Interviewer: This site on deoxyuridine 5'-triphosphate nucleotidohydrolase mixes acidic, basic and oily side chains, and a binder must compensate for the water it strips from them. Our antibody Fv and its target are numbered sequentially along each chain.

The target: MGSNIPSLQVKKLVDTARAPTRGSAFAAGYDIYSAKETVIPAKGKALVDTGIAIAVPEGTYGRVAPRSGLASKHFIDTGAGVIDADYRGEVKVLLFNFSDVDFTINEGDRIAQLVLERIYTPEVEVVEELAESVRGAGGFGSTGN

The starting design: VH: QVQLQHSGGGLEQPGGSLRISCAASGFTVSNYFMSWVRQAPGKGLQWVSTITTSGGITHYADSVRGRFTVSRDTSKNMVYLQMNSLRVEDTALYYCVKEHLTPDFWGQGTLVTVSS VL: DIQMTQSPATLSVSPGETVTLSCRASQSVGNDFAWYRHKAGQAPMILVSGGSSRASGAPARFSGSGYGTEFTLTITSLQSEDFAVYYCLQHYTFPYTFGQGTKVEVK

Structure prediction before any mutation:
């Protein structure tokens, strides 16, 4: 029973890599770290090396989510943040800089968080009709009917 | 090598004005948030003001808003705190602080004394 | 404003002891949180950034833990220079706020 949740396996690919860390037992995500200095140009983007490869547990995927302080204070946001369970390449973090000044990521900076999320991946079935629901097509605050 | 050199401290009377300065070397001030933090005698640390990287947006503690102005001169790599309408409770050691993701480097401070 | 409450206010301990300091935020600050040591006559020194990352140049005996609202600083094998005042800081949102400080003094 205690081994029913596989560990997050991590391989360091370079000496400057740091393993992902959680700040507390209840943190939703793991801090992920830059392996080297990277400048994100004003109004531009950069792909930041983490120097790690991971094995995301089966039945989950890894979501690369923004650090709130980077987003709210420095206008840095993440893009393209899905890591499939069978991906074994280096984890790289795409960062956009919406500000008018360059932003320097230093080696060892926390640049994003990794969230492991359980997913269900059923077969896709194309149908001509969908079953009725209480909400139906009423979305946006309606109760259906 | 990162350095923050303080200047401009001293004695002033209530209602007076004073400008304190922080000269940076080893980094460009406009690439980092720069803050002023003070410590009044026998008290803890108190954040005073920050100037941001983008747009030079400024923020102030309520106790100084409307009286203090933080600014920078990128060509001289300087940060300033203009202190107007000084009060006795503004007496403190004032630190200039560099922030890279975290406020992580502090100058040695400059003393501002406000007394009649 | 986010209030940062440190405990204890004062800690009387002997050199070589292991101590744990606490800081509580009135609302979540994520990991936009730091610990500082402030020795009289010196500038504050950062010890921990991000709630749990030991700062470059900070002695290995310092470790931080926490996320959101509850943070701790642990000092193993307290040295003479560790008798000082310790401050926590949230820098998640303006106004930035420090805790009131924990004074660590010799027993």
């Amino acid at each position: 029973m205690g081994s029913n949740i596989p560990s997050l396996q991590v391989k360091k690919l370079v000496d400057t890599a740091r393993a992902p860390t959680r700040g507390s037992a209840f943190a939703a995500g793991y801090d992920i770290y830059s392996a080297k200095e990277t400048v994100i140009p004003a109004k531009g983007k950069a792909l930041v090396d983490t120097g790690i490869a991971i094995a995301v547990p089966e039945g989950t995927y890894g979501r690369v989510a923004p650090r709130s302080g980077l987003a709210s204070k420095h206008f840095i946001d993440t893009g393209a943040g899905v890591i499939d369970a069978d991906y074994r390449g280096e984890v790289k973090v795409l960062l956009f800089n919406f500000s008018d000044v360059d932003f320097t990521i230093n080696e060892g900076d926390r640049i994003a968080q990794l969230v492991l999320e359980r997913i269900y991946t059923p077969e896709v079935e194309v149908v001509e009709e969908l079953a009725e629901s209480v909400r139906g097509a009423g979305g946006f605050g309606s109760t259906g009917n | 090598q990162v350095q923050l050199q303080h200047s401009g401290g001293g004695l002033e009377q209530p209602g007076g004005s004073l400008r304190i300065s922080c000269a940076a070397s080893g980094f460009t001030v406009s690439n980092y948030f720069m803050s002023w933090v003070r410590q009044a005698p026998g008290k803890g640390l108190q954040w005073v003001s920050t100037i941001t990287t983008s747009g030079g947006i400024t923020h102030y503690a309520d106790s100084v808003r409307g009286r203090f102005t933080v600014s920078r001169d990128t060509s001289k790599n300087m940060v300033y705190l203009q202190m107007n309408s000084l009060r006795v409770e503004d007496t403190a050691l004032y630190y200039c602080v560099k922030e890279h993701l975290t406020p992580d480097f502090w100058g040695q401070g400059t003393l501002v004394t406000v007394s009649s | 404003d986010i209030q940062m409450t440190q405990s204890p206010a004062t800690l009387s301990v002997s050199p070589g002891e292991t101590v744990t300091l606490s800081c509580r935020a009135s609302q979540s600050v994520g990991n936009d949180f730091a610990w500082y040591r402030h020795k009289a006559g010196q500038a504050p020194m950062i010890l921990v950034s991000g709630g749990s990352s030991r700062a470059s140049g900070a002695p290995a005996r310092f470790s931080g833990s926490g996320y959101g609202t509850e943070f701790t600083l642990t000092i193993t094998s307290l040295q003479s220079e560790d008798f000082a005042v310790y401050y926590c800081l949230q820098h998640y949102t303006f106004p930035y706020t420090f805790g009131q400080g924990t004074k660590v003094e010799v027993k």

Designer: Every structure and binding outcome here is a prediction, with no measurement behind it.

Interviewer: The first round puts glutamine in place of heavy-chain Asn31 and glutamate in place of light-chain Gly50. What happens to the interaction?

Designer: It is predicted to tighten. Where glycine only grazes target Arg110, Glu50 rests against it, makes a backbone hydrogen bond to it and forms a salt bridge with target Arg67. Gln31 stays peripheral, so charge pairing is the likelier explanation, though neither change is isolated. This becomes the template, the best design so far.

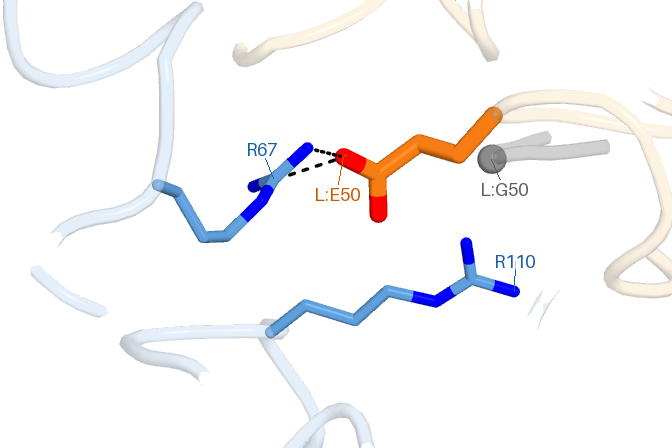
Glutamate in place of light-chain Gly50, old residue gray and new orange, with target Arg67 and Arg110 in blue. Dashes in these pictures mark polar contacts in a single prediction; the text follows the consensus of the predictions, so the two can differ.

Interviewer: With tryptophan in place of heavy-chain Phe33 and tyrosine in place of light-chain Ser53, is it a stronger binder or a weaker one?

Designer: A weaker one, as modelled, so the template stays. Tryptophan covers target Lys73 and His74 as phenylalanine does, and Tyr53 trades a hydrogen bond to target Arg110 for one to target Asp31. Light-chain Tyr96 loses its bond to Lys73, perhaps because the larger rings shift the fit.

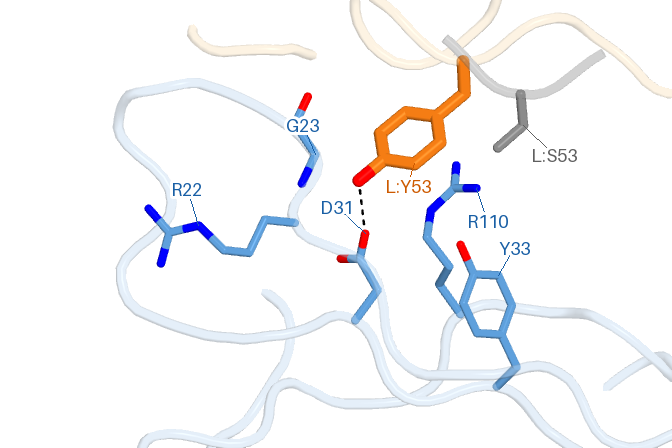
Tyrosine in place of light-chain Ser53, with target Asp31 and Arg110.

Interviewer: Take tyrosine in place of heavy-chain Gln31 and valine in place of its Thr53, with aspartate in place of light-chain Asn31 and asparagine in place of its Tyr96. Does it hold differently?

Designer: Yes, its predicted hold is far poorer. No reliable arrangement emerges, so contacts cannot explain why. Removing Tyr96's hydrogen bond to target Lys73 may contribute.

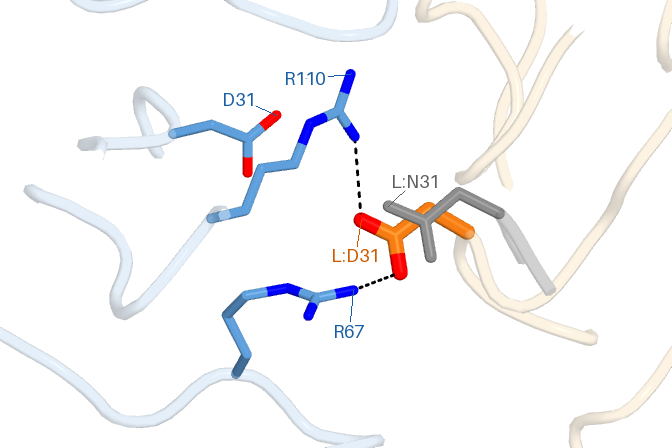
Aspartate in place of light-chain Asn31, with target Asp31, Arg67 and Arg110.

Interviewer: Do arginine in place of heavy-chain His100 and asparagine in place of its Leu101 improve affinity?

Designer: No, computed affinity is much poorer, and the docking is uncertain. In the template, His100 hydrogen-bonds to target Asn106 and Asp109, while Leu101 lies against target Leu70. A long arginine and a polar asparagine plausibly suit neither role.

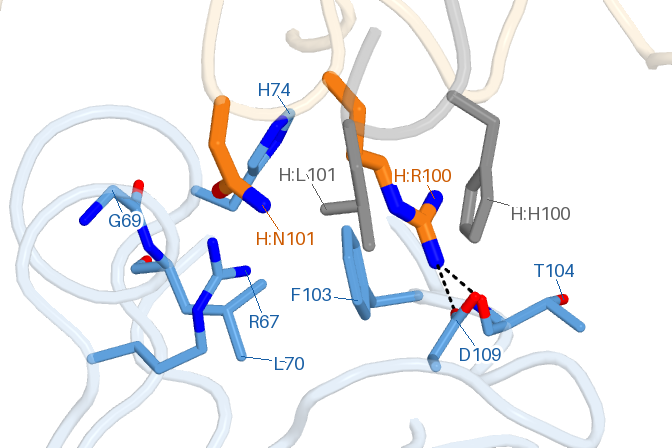
Arginine and asparagine in place of heavy-chain His100 and Leu101, with target Leu70, Phe103 and Asp109.

Interviewer: What do tyrosine in place of light-chain Asn31 and histidine in place of its Glu50 do to the interaction?

Designer: They loosen it sharply in the prediction. Tyr31 gains hydrogen bonds to target Asp31 and the Gly23 backbone, but His50 merely brushes target Arg67 and Arg110. The new bonds apparently cannot replace glutamate's salt bridge and packing.

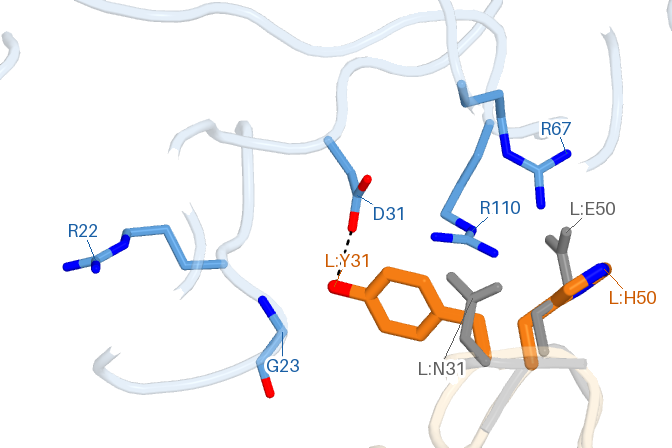
Tyrosine and histidine in place of light-chain Asn31 and Glu50, with target Gly23, Asp31, Arg67 and Arg110.

Interviewer: Stronger or weaker with tyrosine in place of heavy-chain Phe33 and histidine in place of its Ser54?

Designer: Stronger, by prediction, and both join the template. Tyr33 keeps the ring against target Lys73 and His74 and adds a hydrogen bond to the Lys73 backbone. His54 retains serine's contacts with target Phe75 and Asp100, while also reaching Ser99 and bonding to the Asp100 backbone. Each seems to extend an existing fit, and either could be responsible.

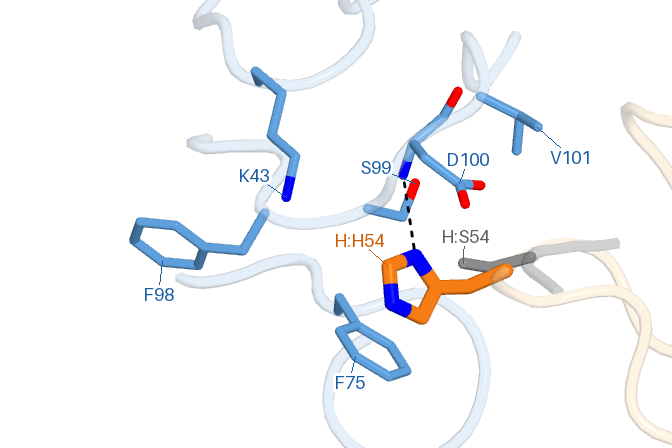
Histidine in place of heavy-chain Ser54, with target Phe75, Ser99 and Asp100.

Interviewer: Does the hold differ with phenylalanine, asparagine and methionine in place of heavy-chain Tyr33, His54 and Leu101, plus valine in place of light-chain Glu50?

Designer: Yes, it loses much of its modelled hold. Methionine reaches target Phe103, but the Arg67 salt bridge disappears, as do hydrogen bonds to the target's Lys73 backbone and Asp100 side chain. Those losses probably outweigh the extra packing.

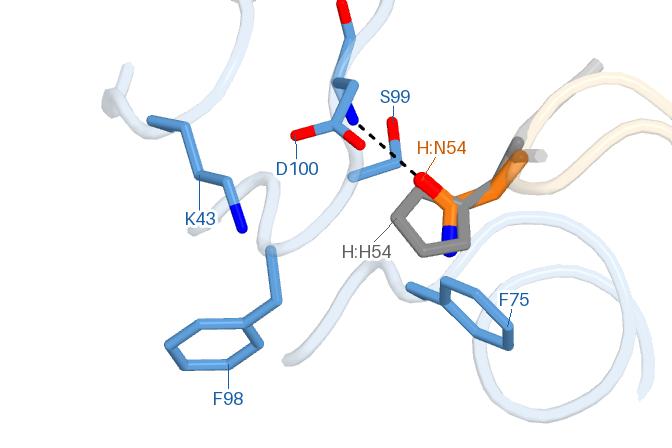
Asparagine in place of heavy-chain His54, with target Phe75, Ser99 and Asp100.

Interviewer: Consider proline and valine in place of heavy-chain Tyr32 and Leu101, with threonine and phenylalanine in place of light-chain Ser53 and Tyr92. Better affinity?

Designer: No, far poorer predicted affinity, with no dependable structure to interpret. Of the replaced residues, only Leu101 makes substantial contact. Valine may fall short of target Leu70, or proline may distort its loop.

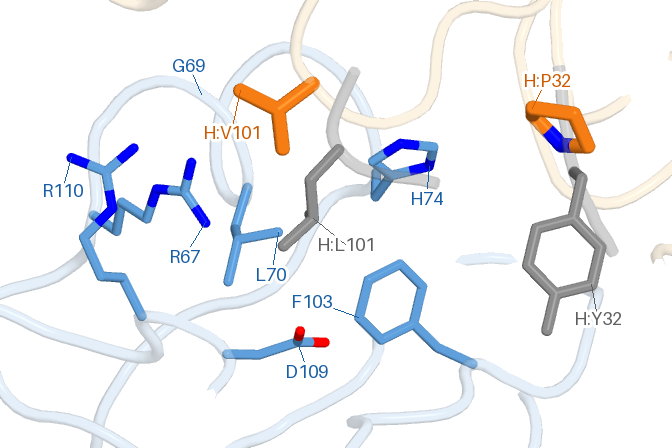
Valine and proline in place of heavy-chain Leu101 and Tyr32, with target Leu70, His74 and Phe103.

Interviewer: What happens with tyrosine and serine in place of heavy-chain Gly55 and Leu101, and tryptophan and phenylalanine in place of light-chain Asn31 and Tyr92?

Designer: The computed interaction loosens greatly, and the binder's placement is unresolved. Serine sacrifices leucine's oily surface, and tyrosine might disturb Gly55's backbone bond to target Asp100, but both explanations are conjecture.

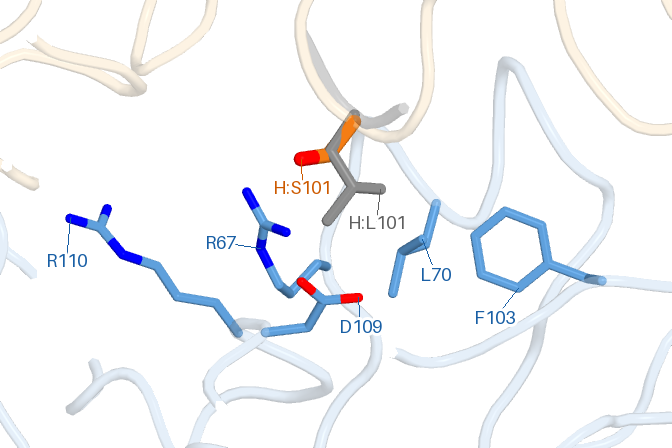
Serine in place of heavy-chain Leu101, overlaid on the template's pose, with target Leu70, Phe103 and Asp109.

Interviewer: Do phenylalanine in place of heavy-chain Tyr32 and glutamine in place of its Tyr33 make a stronger or weaker binder?

Designer: A much weaker one, as predicted. Neither new residue keeps a lasting contact. Tyr32 only skims target Thr104, so losing the Tyr33 ring and hydrogen bond at target Lys73 is probably the greater cost.

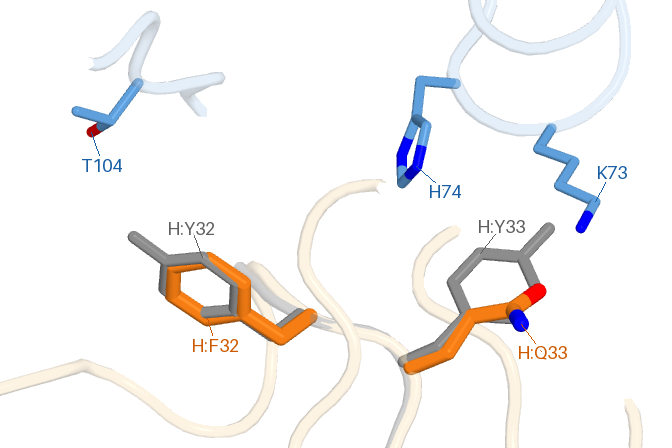
Glutamine and phenylalanine in place of heavy-chain Tyr33 and Tyr32, with target Lys73, His74 and Thr104.

Interviewer: Put isoleucine and methionine in place of heavy-chain Tyr33 and Leu101, and isoleucine and lysine in place of light-chain His91 and Tyr96. Any difference in hold?

Designer: Yes, it is expected to lose hold. Ile91 preserves the backbone bond to target Lys73, and Met101 adds target Phe103, but both tyrosines' bonds to Lys73 vanish. A new salt bridge from light-chain Asp32 to that lysine seems insufficient compensation.

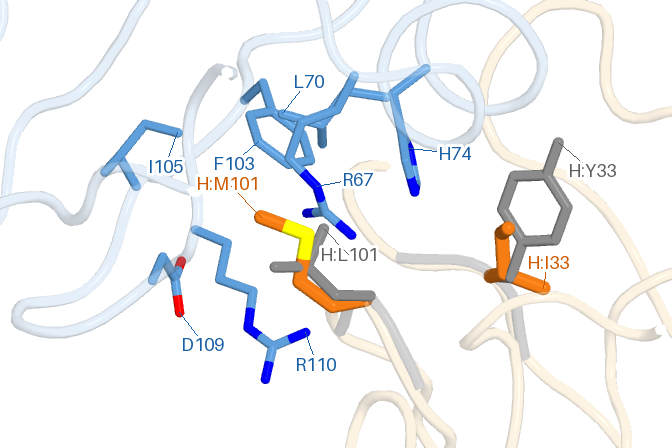
Methionine and isoleucine in place of heavy-chain Leu101 and Tyr33, with target Leu70, His74 and Phe103.

Interviewer: Is affinity better with isoleucine in place of heavy-chain Leu101, and aspartate, glutamate and leucine in place of light-chain Asn31, Asp32 and Ser53?

Designer: Yes, predicted affinity is better, and all four enter the template. Ile101 keeps leucine's contacts and adds target Phe103. Light-chain Asp31 turns glancing contacts into salt bridges with target Arg67 and Arg110, despite the target's own Asp31 nearby. Glu32 bridges to target Lys73, which the template's shorter aspartate does not steadily engage, while Leu53 touches only lightly. Charge matching probably helps, though no change is isolated. Aspartate at 31 also appears in the third round, so a poor combination need not condemn each member.

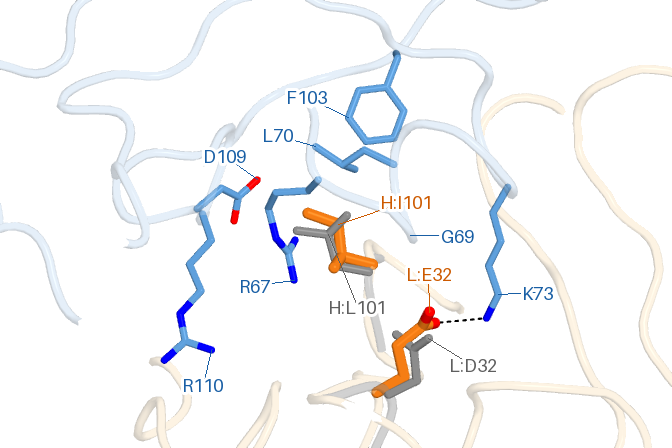
Isoleucine in place of heavy-chain Leu101 and glutamate in place of light-chain Asp32, with target Leu70, Lys73 and Phe103.

Interviewer: What does phenylalanine in place of both light-chain Leu53 and Tyr96 do?

Designer: It loosens the modelled interaction. Phe53 settles against target Tyr33 and Arg110, but Phe96 lacks the hydroxyl that bonds to target Lys73, and light-chain Ser52 loses its bond to Arg110. Those bonds may matter more than the added packing.

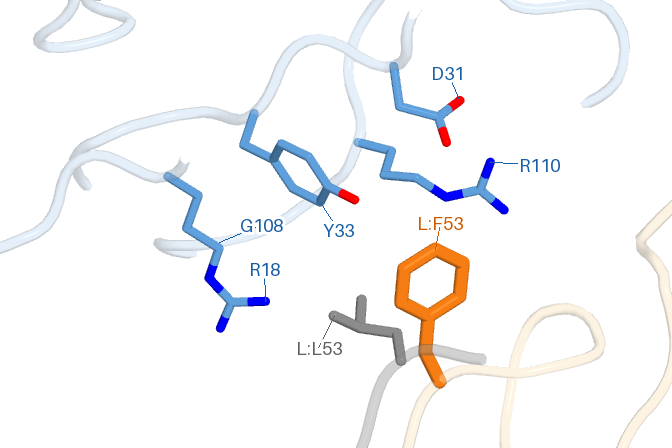
Phenylalanine in place of light-chain Leu53, with target Tyr33 and Arg110.

Interviewer: And tryptophan in place of both heavy-chain Tyr33 and light-chain Leu53: stronger or weaker?

Designer: Far weaker, by prediction. Trp53 leans on target Tyr33 and Arg110, but Trp33 lacks the bond to the target's Lys73 backbone, and heavy-chain His100 loses packing against target Asn106 and Asp109. The extra bulk may unsettle neighbouring contacts.

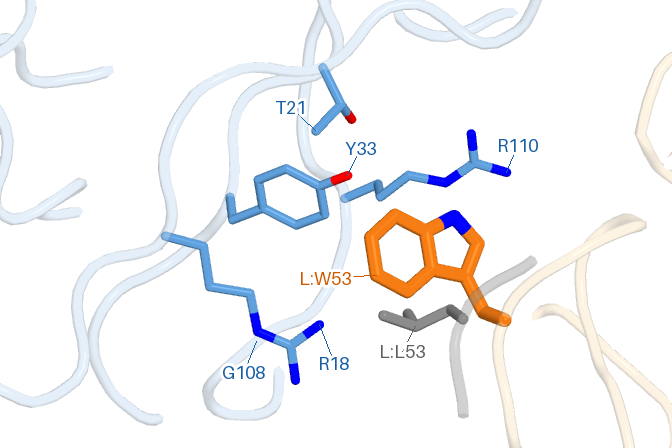
Tryptophan in place of light-chain Leu53, with target Arg18, Tyr33 and Arg110.

Interviewer: Which design comes out best overall?

Designer: The twelfth round's, which also carries the changes from the first and sixth and is predicted to bind far better than the start.

Its sequence: VH: QVQLQHSGGGLEQPGGSLRISCAASGFTVSQYYMSWVRQAPGKGLQWVSTITTHGGITHYADSVRGRFTVSRDTSKNMVYLQMNSLRVEDTALYYCVKEHITPDFWGQGTLVTVSS VL: DIQMTQSPATLSVSPGETVTLSCRASQSVGDEFAWYRHKAGQAPMILVSEGSLRASGAPARFSGSGYGTEFTLTITSLQSEDFAVYYCLQHYTFPYTFGQGTKVEVK

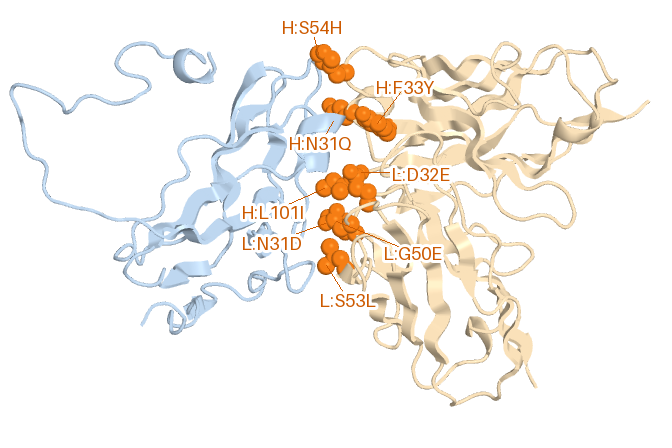
The final complex, target pale blue and binder pale orange, with side chains that differ from the start as orange spheres.

Interviewer: What does this target want from a binder?

Designer: The predictions favor acids at light-chain 31 and 50, facing target Arg67 and Arg110. Around target Lys73, they favor glutamates at heavy-chain 99 and light-chain 32, with hydrogen-bonding tyrosines at heavy-chain 33 and light-chain 96. Heavy-chain His54 and His100 supply bonds to target Asp100, Asn106 and Asp109, and heavy-chain 101 suits leucine or isoleucine against target Leu70.

They disfavor removing the acid at light-chain 50, replacing either tyrosine, small or polar residues at heavy-chain 101, and aromatic rings at light-chain 53. Because every round combines changes, each preference remains an inference.